# Reshaping an antibody interface on a uL30-like ribosomal protein

The antibody Fv in this study covers a loop-rich surface of a large ribosomal subunit protein with a uL30-like ferredoxin-like fold. The patch mixes glycines and prolines with lysines and arginines, and takes in parts of a helix and a strand. All structures and outcomes here are computed, and no binding has been measured.

Target sequence: MSKIAVIRIKGPLQTTAPVKNTMAMLNLNKKFNCVVVEDTPAYKGMLKKVEHLVAWGEVTDETVKMLEKRKKGKYFALNPPKGGFERKGTKMPFKLRGAYGYRKEKINDLIKRML

Starting antibody: VH: EVQLVESGGGLVQPGGSLRLSCAASGFTFSMFYMNWVRQAPGKGLEWVGEIEPRFMLHTTHYAESVKGRFTISRDDSKNSLYLQMNSLKTEDTAVYYCARLKVNSGSDDDSELRTSPWGQGTTVTVSS VL: DIVMTQTPLSLSVTPGQPASISCKSSQSLDEADGKFALNWVLQKPGQSPQRLIYEVSKRASGVPDRFSGSGSGTDFTLKISRVEAEDVGVYYCMQSLETPTFGQGTKLEIK

Antibody residues carry H: for the heavy chain or L: for the light chain, and target residues have no prefix. Numbering is sequential along each chain and follows no antibody scheme.

In the starting model, H:Glu50 and H:Glu52 of CDR-H2 form salt bridges with Arg87, and H:Glu52 also pairs with Arg97. Nearby, H:Phe55 rests against Phe85, Glu86 and Arg113. From CDR-H3, H:Asn104 lies against Phe85 and hydrogen-bonds to its backbone.

1. The first candidate makes two changes in CDR-H3, H:N104Y and H:S107P, and is expected to reduce affinity relative to the start. Tyrosine puts a bulky ring where asparagine bonds to the Phe85 backbone, while proline constrains a position that only grazes Pro80, Pro81 and Gly84. Either could disturb the loop, but the modelled complex is too uncertain to show which does.

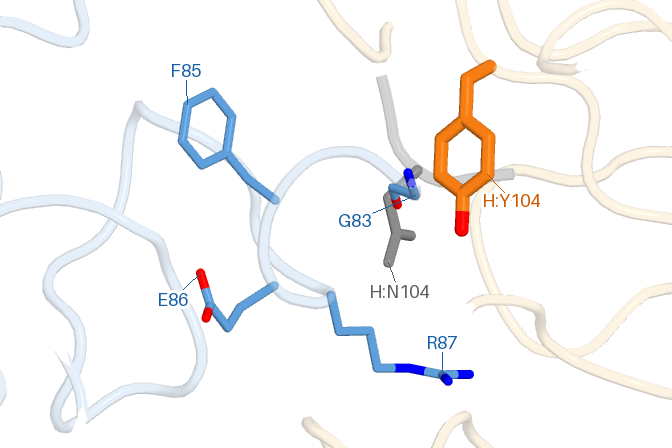
H:N104Y, overlaid on the earlier pose near Gly83, Phe85, Glu86 and Arg87, with the old side chain gray, the new one orange and target residues blue. Dashes in these pictures mark polar contacts in a single prediction; the discussion ignores those that don't recur across predictions.

2. Combining H:Y33S in CDR-H1 with H:K102A in CDR-H3 is expected to hurt greatly. H:Tyr33 only brushes Arg87, and H:Lys102 holds a like charge near it, so these contacts do not explain the loss. No reliable binding position emerges, perhaps because the larger side chains support the antibody's own loops.

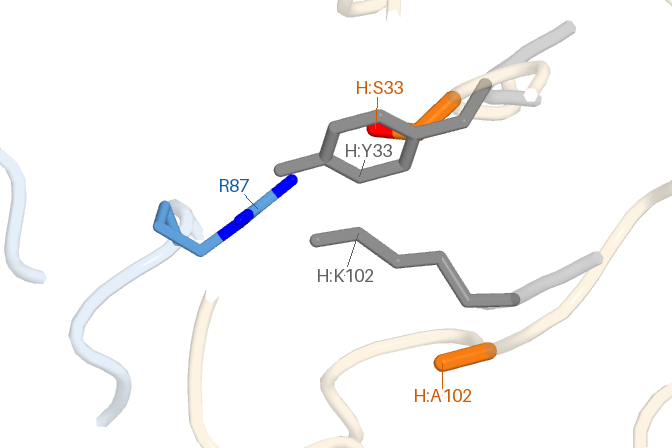
H:Y33S and H:K102A beside Arg87.

3. With H:F55Q and H:S107V, affinity is expected to fall sharply, and the antibody cannot be placed with confidence. Flexible, polar glutamine may be a poor substitute for the ring that lies against Phe85, Glu86 and Arg113, although the branched valine in CDR-H3 could also contribute.

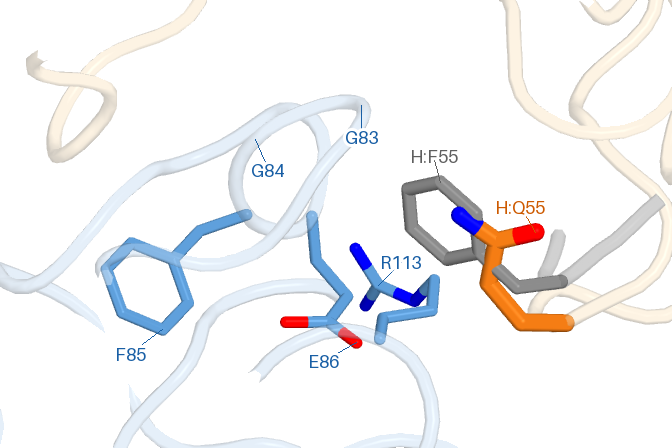
H:F55Q with Phe85, Glu86, Arg113 and neighboring target residues.

4. The pair H:M56L and H:N104Y is expected to reduce affinity greatly. In CDR-H2, branched leucine replaces a flexible methionine that contacts Glu86 and Arg87, and tyrosine again removes the amide at H:104. Without a dependable model of the complex, their effects cannot be told apart.

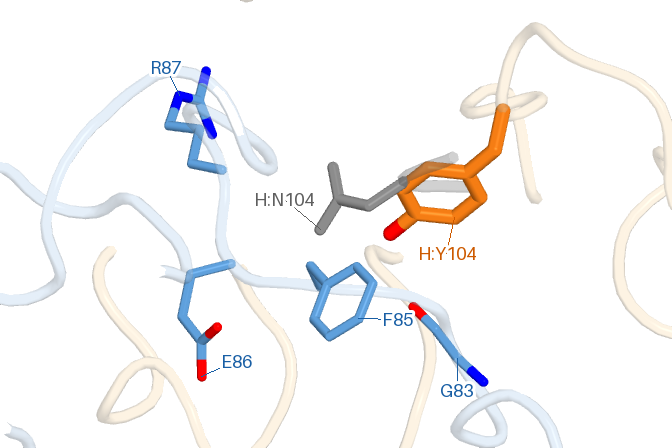
H:N104Y on the earlier pose, beside Gly83, Phe85, Glu86 and Arg87.

5. Together, H:F55A, H:N104Y and H:G106F are expected to hurt severely, leaving the docking uncertain. Alanine removes the CDR-H2 ring, while CDR-H3 gains two rings, one at a glycine that skims the target's Phe32 and Phe85. Lost packing and a crowded loop are both plausible causes.

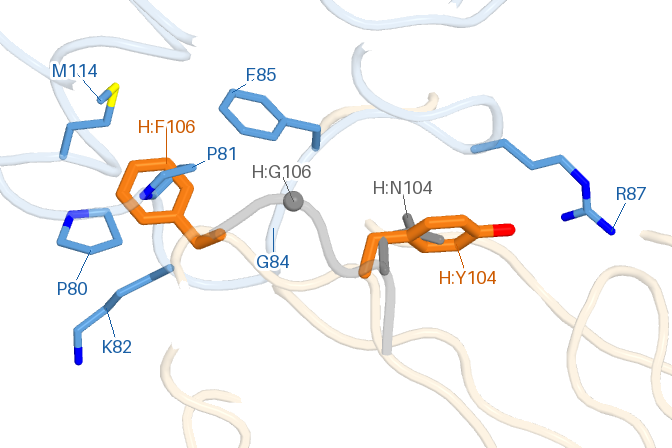
H:N104Y and H:G106F on the earlier pose, among target residues including Pro80, Pro81, Gly84 and Phe85.

6. A candidate carrying H:E52Q, H:F55E and L:E31D is expected to lose much affinity. Neutral glutamine cannot keep the salt bridges to Arg87 and Arg97, and glutamate at H:55 would bring negative charge near Glu86. These seem likelier causes than the conservative CDR-L1 change at the fringe of Lys91, though no trustworthy pose is available. The start remains the best design so far.

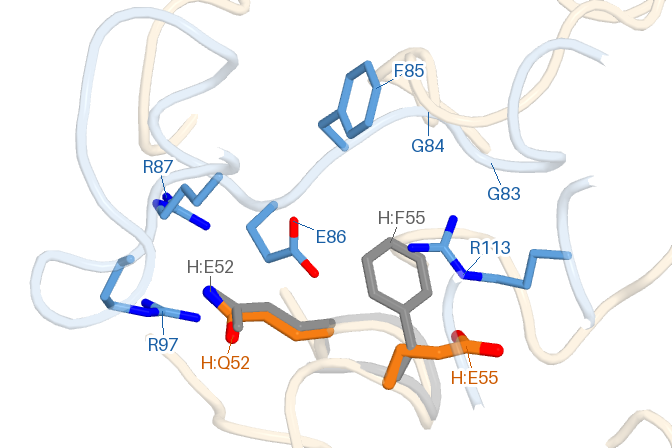
H:F55E and H:E52Q on the earlier pose, with target residues including Phe85, Glu86, Arg87, Arg97 and Arg113.

7. The changes H:N104T, H:S105E and L:T99Y are expected to enhance affinity. H:Thr104 hydrogen-bonds to the backbone of Gly83 as well as Phe85. Where H:Ser105 hardly reaches Gly84 and Phe85, H:Glu105 pairs backbone to backbone with Phe85 and settles against Thr90, bonding to its backbone and side chain. In CDR-L3, L:Tyr99 turns a glancing contact with Arg87 into packing. Arg87 also gains hydrogen bonds with H:Tyr33 and L:Glu98, but loses its H:Glu52 salt bridge and H:Met56 contact. The wider hydrogen-bond network plausibly explains the gain, though no change is tested alone. All three enter the best design so far.

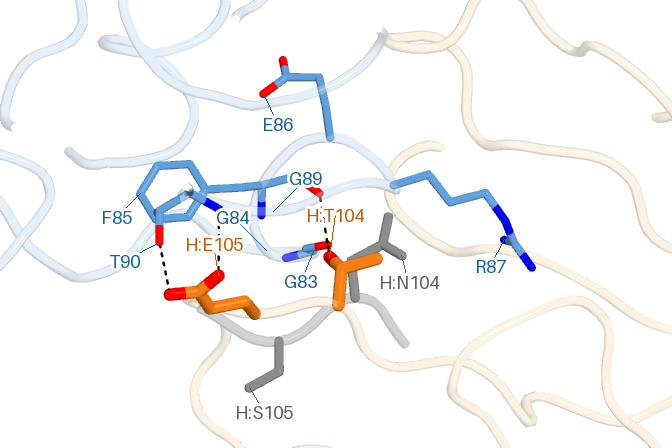
H:N104T and H:S105E along the target loop, including Gly83, Phe85 and Thr90.

8. Adding H:K102D and H:S107T is expected to hurt badly, and the pose becomes unreliable. H:Lys102 lies against Arg87 despite their like charges, so charge alone would favor aspartate. H:Ser107 has only faint contact with Pro81, Gly83 and Gly84. The long lysine may have a structural role, or the loop may not tolerate branching at H:107.

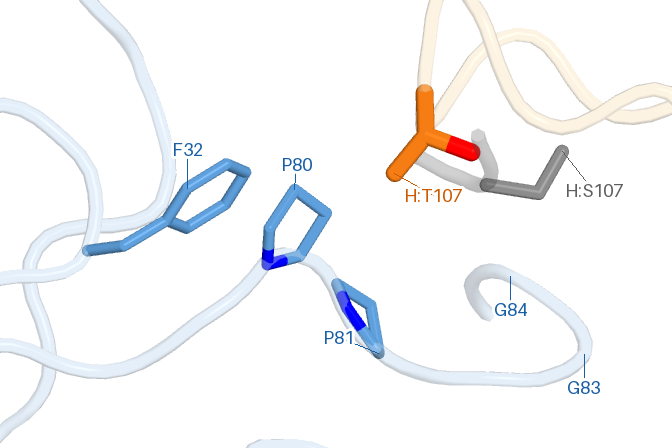
H:S107T near the target's Phe32, Pro80, Pro81, Gly83 and Gly84.

9. H:T104H with H:G106A is expected to reduce affinity, and gives no convincing docked structure. Histidine may be too large for the place where threonine bonds to Gly83 and Phe85. Alanine adds a methyl group and limits backbone freedom at a glycine lying close to Pro80, Pro81, Gly84 and Phe85.

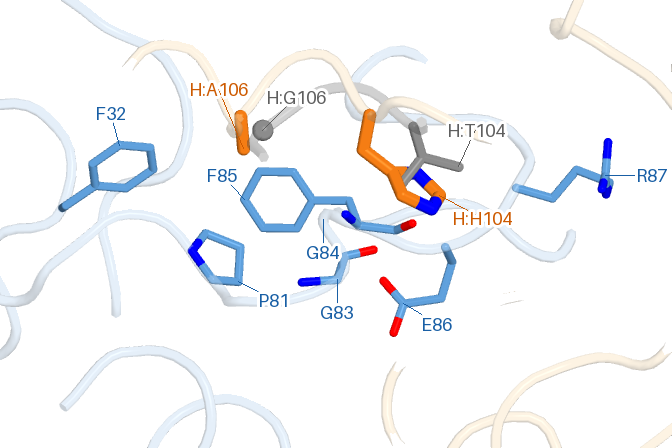
H:T104H and H:G106A with target residues including Pro81, Gly83, Gly84 and Phe85.

10. The combination of H:M31E and H:T104N is expected to help. In CDR-H1, methionine contacts Arg113, whereas glutamate lies against both Lys82 and Arg113. Its charge may suit these basic neighbors, although no salt bridge appears. The restored H:Asn104 keeps a hydrogen bond to the Phe85 backbone, bonds to Gly83 through its own backbone, and fits against Gly84 and Phe85. Arg87 regains the H:Glu52 salt bridge while losing its hydrogen bonds with H:Tyr33 and L:Glu98. Both changes are carried forward.

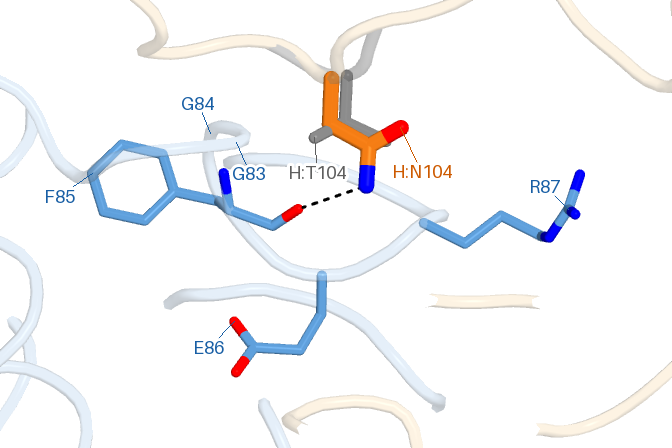
H:T104N beside the target segment from Gly83 to Arg87.

11. H:E31D and L:A32Q are expected to leave affinity about the same. The shorter acid still reaches Lys82 and Arg113. In CDR-L1, alanine's marginal contact with Thr90 gives way to a glutamine with no consistent partner. New packing of H:Phe32 on Gly83 and H:Glu112 on Lys82 brings no clear benefit, and neither change is kept.

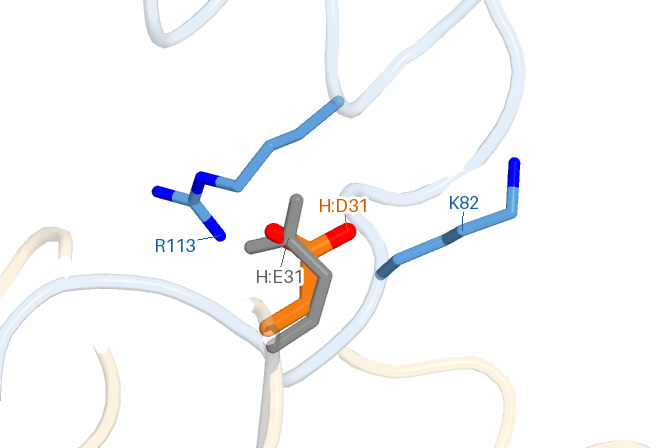
H:E31D with Lys82 and Arg113.

12. Pairing H:Y33D with L:Y99T is expected to enhance affinity. Both tyrosines rest against Arg87 beforehand. Afterward, H:Asp33 forms a salt bridge with it, while L:Thr99 scarcely reaches it. H:Phe32 gains contact with Gly83, H:Glu52 adds packing against Arg87, and H:Met56 meets Arg97. The new charge pair probably outweighs the lost aromatic contacts, and this candidate becomes the best design so far.

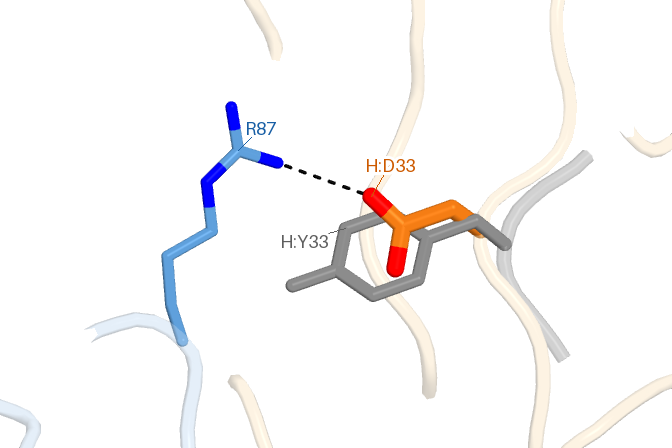
H:Y33D next to Arg87.

13. Introducing H:D33Y and H:N104Y is expected to hurt greatly, with no credible pose resulting. The first change removes a salt bridge to Arg87, and the second puts a ring where asparagine fits against Gly83, Gly84 and Phe85. Earlier designs tolerate H:Tyr33, so crowding at H:104 is the likelier reason for the lost pose.

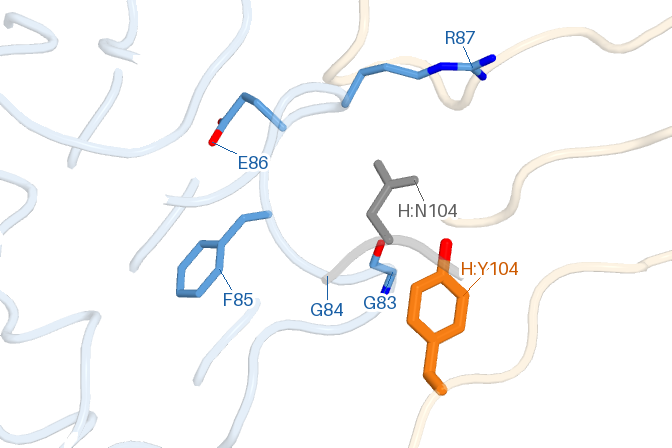
H:N104Y on the earlier pose, against the target segment from Gly83 to Arg87.

14. In CDR-H2, H:E52R and H:T59P are expected to reduce affinity sharply. Arginine would face repulsion from Arg87 and Arg97, the glutamate's salt-bridge partners. Proline may also distort the loop where threonine lightly touches Arg97. The model is too uncertain to confirm either effect, and both changes are dropped.

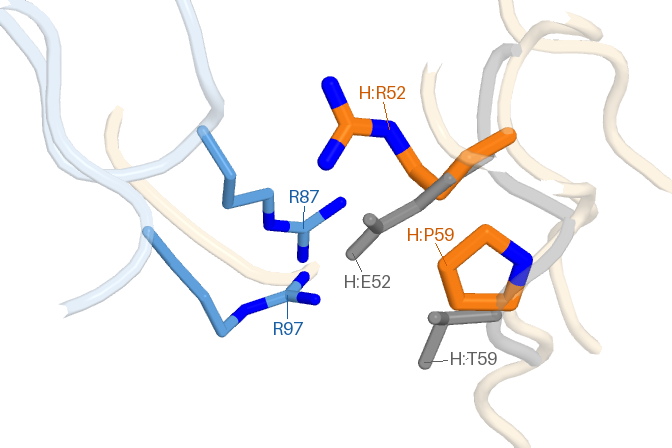
H:E52R and H:T59P near Arg87 and Arg97.

The best design overall is candidate 12, which has a confidently modelled interface and is predicted to bind far better than the start. With H:104 and L:99 back at their original residues, its net changes are H:M31E, H:Y33D and H:S105E.

Final antibody: VH: EVQLVESGGGLVQPGGSLRLSCAASGFTFSEFDMNWVRQAPGKGLEWVGEIEPRFMLHTTHYAESVKGRFTISRDDSKNSLYLQMNSLKTEDTAVYYCARLKVNEGSDDDSELRTSPWGQGTTVTVSS VL: DIVMTQTPLSLSVTPGQPASISCKSSQSLDEADGKFALNWVLQKPGQSPQRLIYEVSKRASGVPDRFSGSGSGTDFTLKISRVEAEDVGVYYCMQSLETPTFGQGTKLEIK

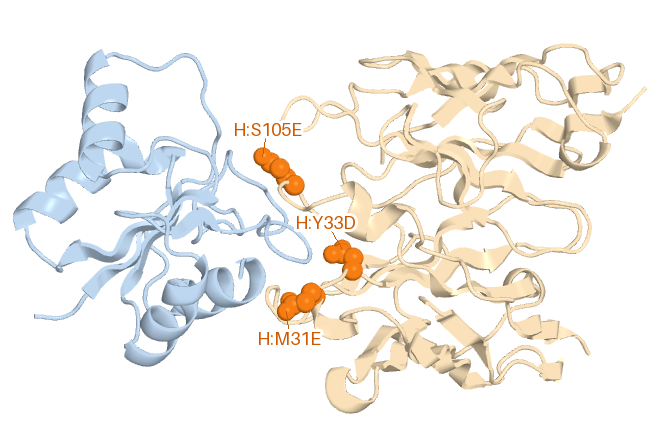
The whole final complex, with the target pale blue, the antibody pale orange and side chains that differ from the start as orange spheres.

The predictions favor a binder that meets this target's basic residues with acids. H:Asp33, H:Glu50 and H:Glu52 gather around Arg87, H:Glu52 also holds Arg97, and either glutamate or aspartate serves at H:31 beside Lys82 and Arg113. Along the target's loop, they favor a compact polar residue at H:104, asparagine or threonine, for backbone hydrogen bonds, and glutamate at H:105 to reach Thr90. The ring of H:Phe55 supplies packing against Phe85, Glu86 and Arg113.

The predictions disfavor candidates that put rings at H:104, lose the acid at H:52 or the ring at H:55, or enlarge H:Gly106 or H:Ser107. Both candidates that replace H:Lys102 also fare poorly, so an apparent charge clash is not enough reason to remove a residue. Because every change comes in combination with others, these preferences for single positions remain inferences.